User: The target is a PqqD family protein from Actinomycetaceae: MFSRKKNTGGVEGLKLSPSVSVIEGEQGTVLFDARRGEYYQVNELGLLIVRALAEGEDFASIVNRIVAAYEVTPQTATEDVTNFLLQVKDLGVVE
The starting nanobody is: DVQLQASGGGSVQAGGSLRLSCVASQNNPSFSGSGWYRQVPGSQRERVALIGFLLIFIAGSVEGRFTISRDNAKNSIYLQMNNLKPEDSAVYYCRAIGESSYWGQGTQVTVSS
Where do they meet?

Expert: The site spans the target's E38–V42 strand, loop residue N43, and helical residues within L45–I49 and D80–L91. The nanobody's CDR2 lies against the strand and helices, while its CDR1, CDR3 and framework reach the D80–L91 stretch. Numbering is sequential along each chain, not by antibody convention. All structures and binding effects here are computed, so experiments might show otherwise.

User: Predict the consequence of the nanobody replacement L54F for target engagement.

Expert: Probably stronger engagement, making this variant the incumbent. This CDR2 position keeps its backbone hydrogen bond with target N43 and its contacts with L45, G46 and F84. The larger ring also reaches target I49 and D80, apparently filling the space better.

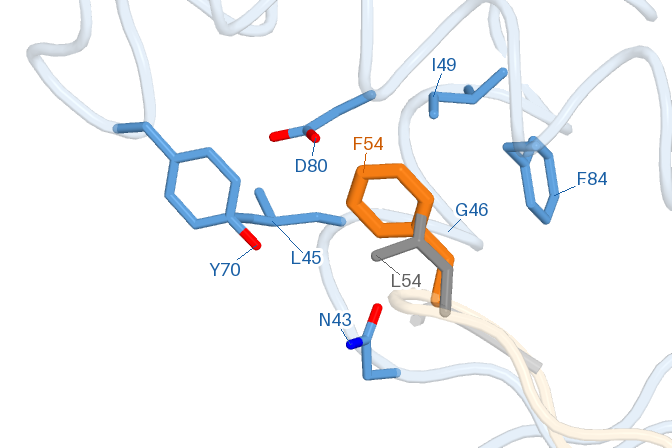
L54F near target I49, D80 and F84, with the old side chain gray, the new orange and target residues blue. Throughout, dashed lines are the polar contacts of just the one model drawn; only those that persist from model to model count as bonds in the text.

User: What's the likely effect of S32I with F54M?

Expert: Likely a gain in binding, and both carry forward. Flexible methionine keeps the ring's contacts, while I32 in CDR1 only grazes target N83, where serine rested. These contacts don't explain the gain, and neither replacement can be credited alone.

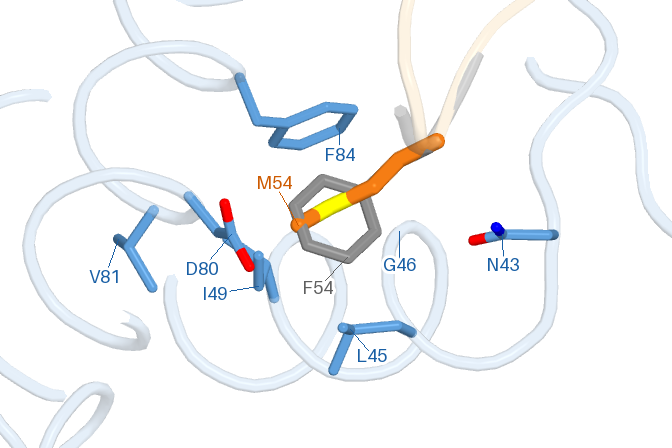
F54M among target N43, L45, I49 and F84.

User: If G33E were made, would you call the result a stronger or weaker binder?

Expert: Much weaker, by prediction. Glycine only brushes target Q87. Glutamate hydrogen-bonds to it but sits near target D90, probably causing repulsion. The pose shifts, separating binder L50 from target L91 and binder I97 from D90.

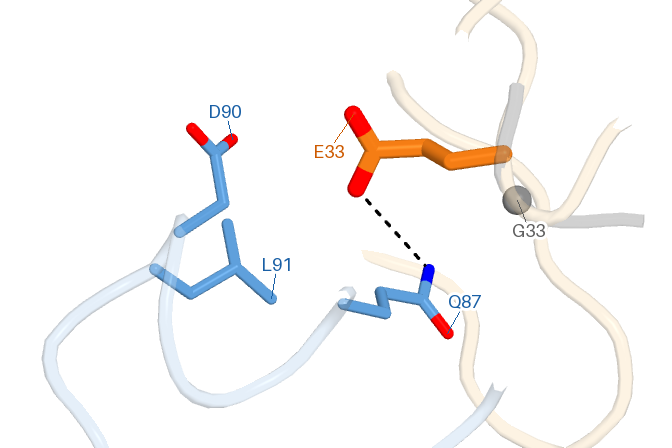
G33E beside target Q87, D90 and L91.

User: Good or bad for binding: S34E with L55Y?

Expert: Predicted to be very bad. Binder S34 lightly touches target Q87, and L55 nestles among target Y40, V42, F84 and L91. Tyrosine may be too bulky for that hydrophobic pocket, but the variant has no reliable pose, and either replacement could be responsible.

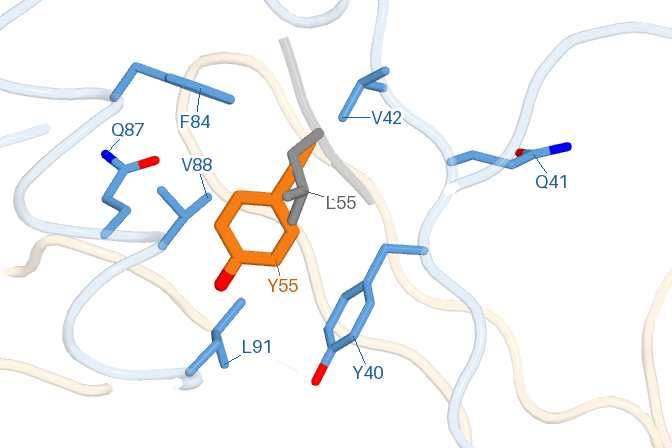
L55Y with target Y40, V42, F84 and L91.

User: Predict the consequence of I32H for engagement.

Expert: Probably no change, so I32 stays. Both side chains only skim target N83, which suggests that neither contributes much.

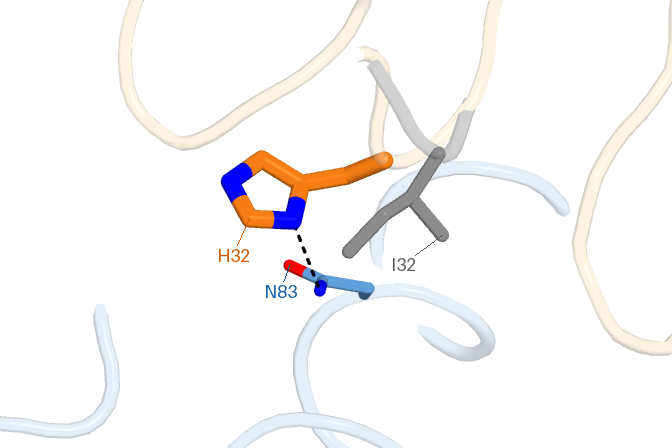
I32H beside target N83.

User: What's the likely effect of G52E?

Expert: Likely a loss in binding. This CDR2 glycine hardly meets target Q87, whereas glutamate lies against Q87 and F84. Placing a charge beside an aromatic ring, or losing glycine's backbone freedom, may outweigh the added contact.

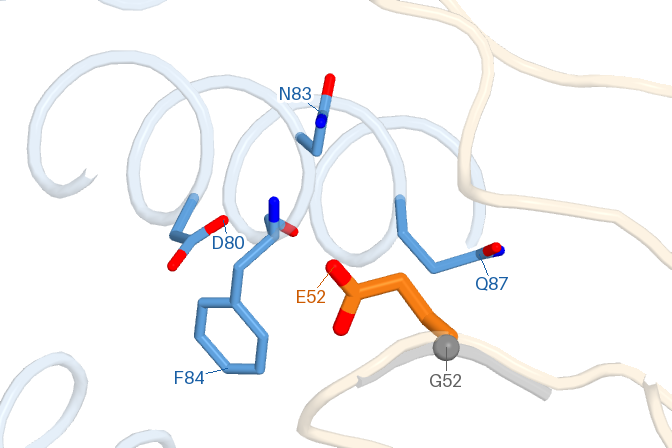
G52E near target F84 and Q87.

User: Would S34A with F57L make a stronger or weaker binder?

Expert: Weaker, as modelled. A34 loses serine's faint contact with target Q87. L57 in CDR2 still meets target E38 and Y40 and adds L91, but the pose moves. Framework R47 trades its salt bridge with target D90 for one with E38, near the target's positively charged R36. The two replacements' effects can't be separated.

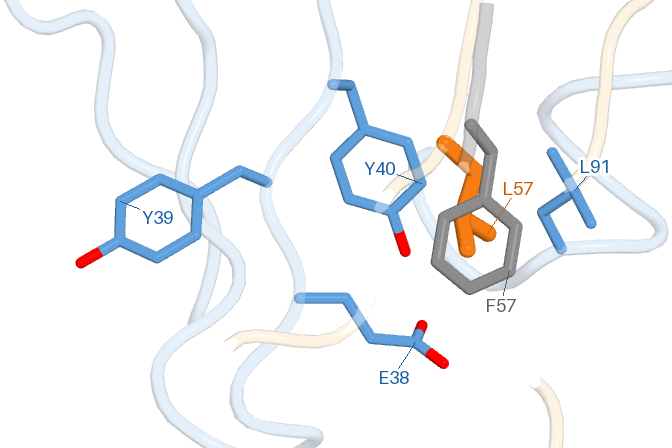
F57L near target E38, Y40 and L91.

User: Good or bad for binding: L55Q with I97V?

Expert: Very bad, the prediction says, and no dependable pose emerges. Glutamine would put a polar amide in leucine's hydrophobic pocket, while valine shortens a CDR3 side chain that rests against target D90. Either could hurt.

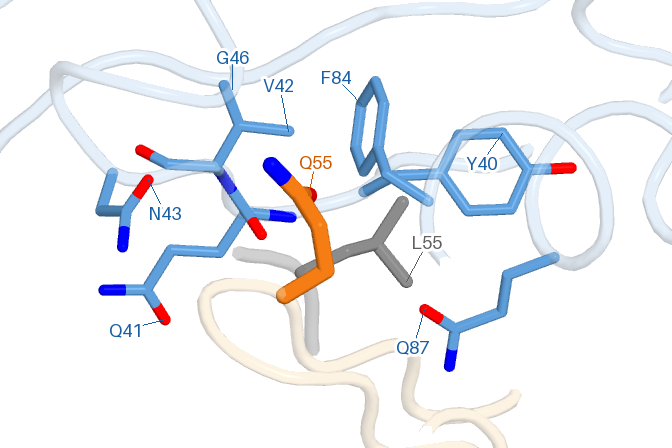
L55Q laid onto the earlier design's pose, with target Y40, V42 and F84.

User: Predict what L55R with I56S does to engagement.

Expert: Probably far weaker engagement, with no trustworthy pose. Binder I56 shares a backbone hydrogen bond with target Q41, and serine may hold that strand-like shape less well. Arginine would bring charge into the pocket. Every variant so far lacking L55 fares badly, which implicates it, though none changes it alone.

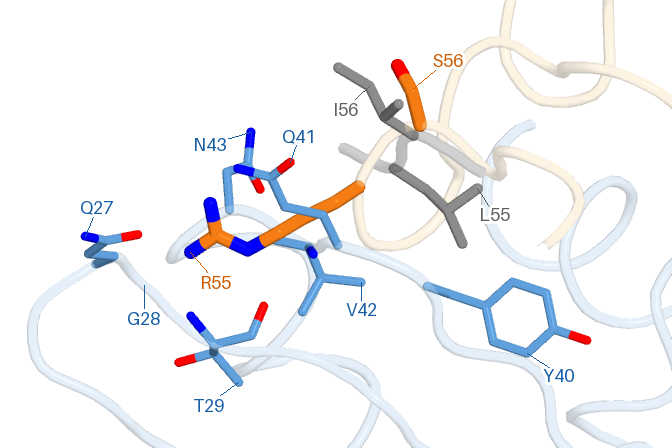
L55R and I56S laid onto the earlier design's pose, with target Y40, Q41 and V42.

User: What's the likely effect of F57I?

Expert: Likely a large loss in binding. Phenylalanine lies against target E38 and Y40, and with isoleucine the nanobody can't be placed reliably. Hydrophobicity alone seems insufficient, as a flat ring probably suits this strand surface better than a branched side chain.

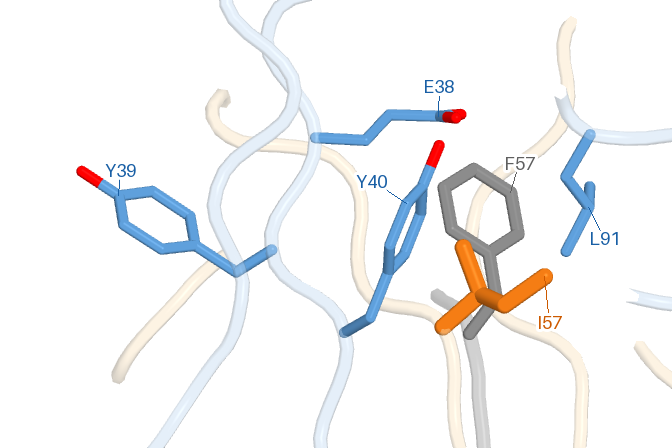
F57I with target E38, Y39 and Y40.

User: With I51L and M54F, would you call the binder stronger or weaker?

Expert: Much weaker, by prediction. L51 in CDR2 loses isoleucine's backbone hydrogen bond to target Q87. F54 now misses target G46, I49 and D80, binder L55 leaves target F84, and binder R47 switches from target D90 to E38. Phenylalanine helps in the earlier variant, so I51L or the combination may be responsible.

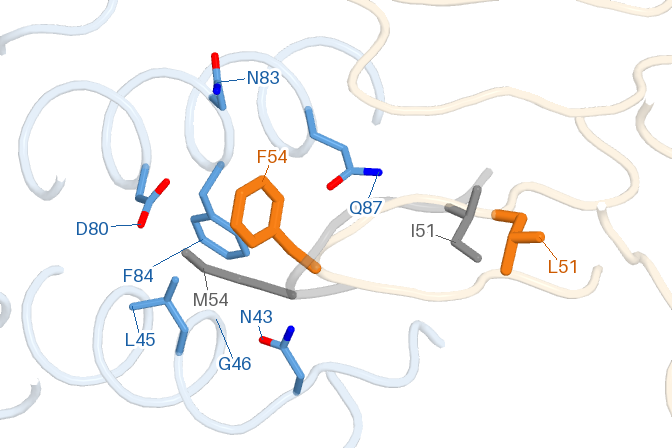
M54F and I51L near target N43, F84 and Q87.

User: Good or bad for binding: R95H?

Expert: Expected to be very bad. This CDR3 arginine forms a salt bridge with target D90, which the shorter, mostly neutral histidine scarcely reaches. Binder R47 loses its own bridge to D90 too, suggesting that R95 steadies this side of the interface.

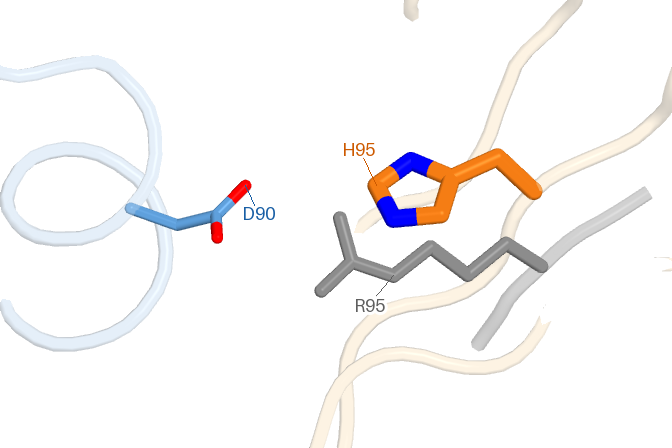
R95H beside target D90.

User: Predict the consequence of M54E for engagement.

Expert: Probably far weaker engagement. The backbone bond with target N43 survives, but close contact with target G46, I49 and D80 goes. Glutamate puts a negative charge in a largely hydrophobic spot near acidic D80, so repulsion and the cost of shedding water are plausible causes.

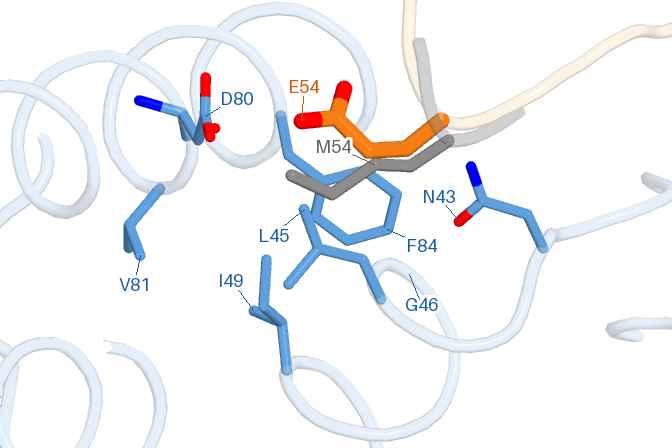
M54E among target N43, L45, D80 and F84.

User: What's the likely effect of F53K?

Expert: Likely a gain in binding, and K53 joins the incumbent. Lysine keeps this CDR2 position's backbone hydrogen bond to target N43 and its contact with D80. It also forms a salt bridge with D80, which probably explains the gain.

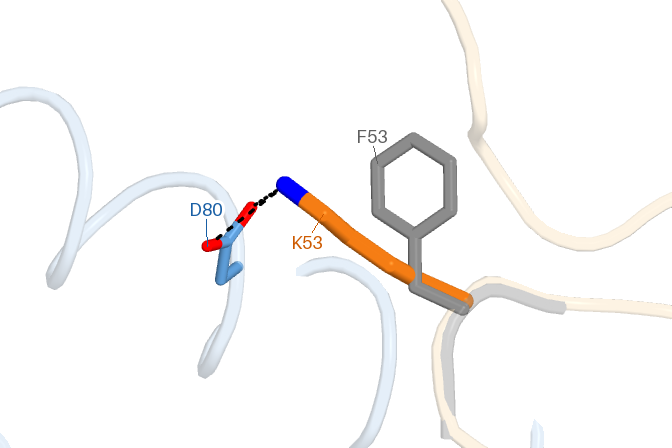
F53K beside target D80.

User: Would G33E with F57N give a stronger or weaker binder?

Expert: Weaker, as computed. E33 leans on target Q87, which loses its hydrogen bond with binder I51. N57 keeps target Y40 and bonds to the Y39 backbone but gives up E38, while binder R47 moves from target D90 to E38. The new polar contacts apparently don't repay the losses.

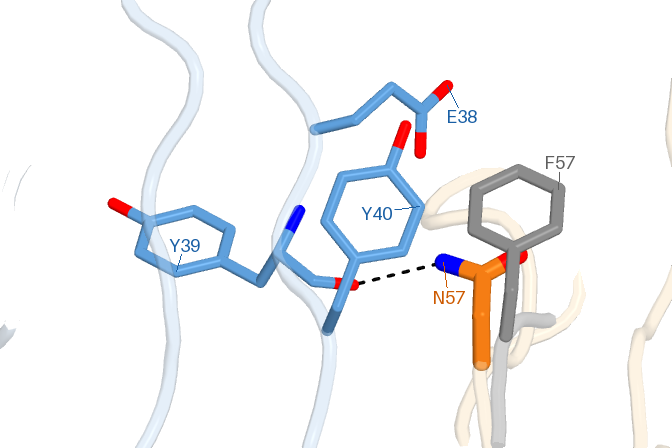
F57N near target E38, Y39 and Y40.

User: Good or bad for binding: P29S with I32A?

Expert: Good, by prediction, and both enter the incumbent. In CDR1, I32 by now rests against target N83, and alanine meets both N83 and L86, perhaps because the loop can settle closer. Binder L55 gains contact with target Q87 as I51 loses its bond there. Position 29 has no lasting contact either way, but removing proline could reshape the loop, so the credit is unresolved.

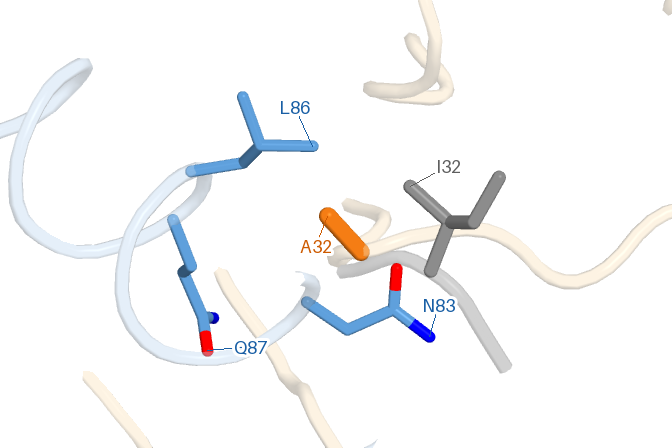
I32A near target N83, L86 and Q87.

User: Predict the consequence of S30I with A32I.

Expert: Probably weaker engagement, so the incumbent stands. I30 loses serine's slight touch on target N83, and I32 keeps N83 but misses L86. That fits a preference for alanine at 32, though S30I may also contribute.

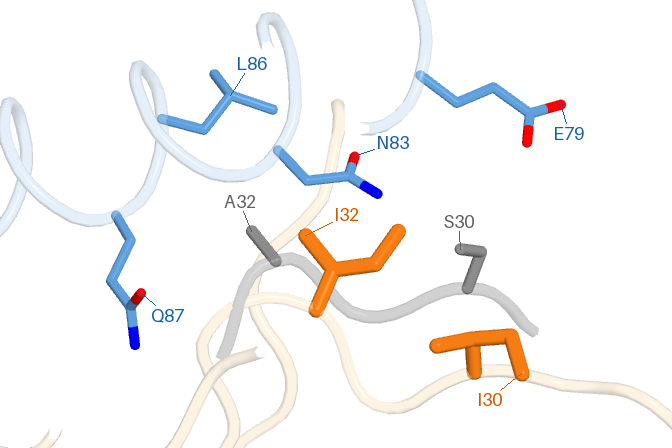
A32I and S30I near target N83 and L86.

User: Which design comes out best overall?

Expert: The one carrying P29S, S32A, F53K and L54M relative to the start: DVQLQASGGGSVQAGGSLRLSCVASQNNSSFAGSGWYRQVPGSQRERVALIGKMLIFIAGSVEGRFTISRDNAKNSIYLQMNNLKPEDSAVYYCRAIGESSYWGQGTQVTVSS
It is predicted to bind far better than the starting nanobody, and its interface is modelled with confidence.

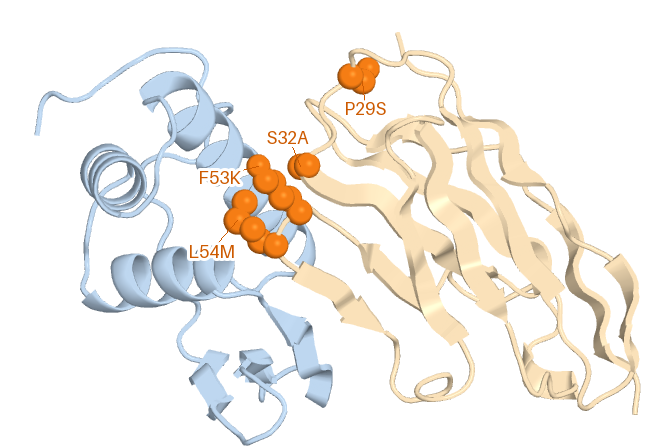
The final complex, with the target pale blue, the binder pale orange and side chains that differ from the start as orange spheres.

User: What does this target want from a binder?

Expert: The predictions favor a CDR2 whose backbone hydrogen-bonds to target Q41 and N43, with closely fitted hydrophobic side chains. That means methionine or possibly phenylalanine at 54 against target L45, G46 and F84, leucine at 55 among target Y40, V42, F84 and L91, and phenylalanine at 57 over target E38 and Y40.

Around that core, they favor positive charges facing the target's acids: binder K53 at D80, and binder R47 and R95 at D90. In CDR1, alanine at 32 does well, at least alongside S29.

They disfavor glutamate at binder positions 33, 52 and 54, isoleucine at 57 and histidine at 95. Paired replacements also argue, less directly, against disturbing I51 or L55. A new hydrogen bond or salt bridge appears to help when the existing contacts survive, and every variant that pulls R47 off target D90 is predicted to bind more weakly.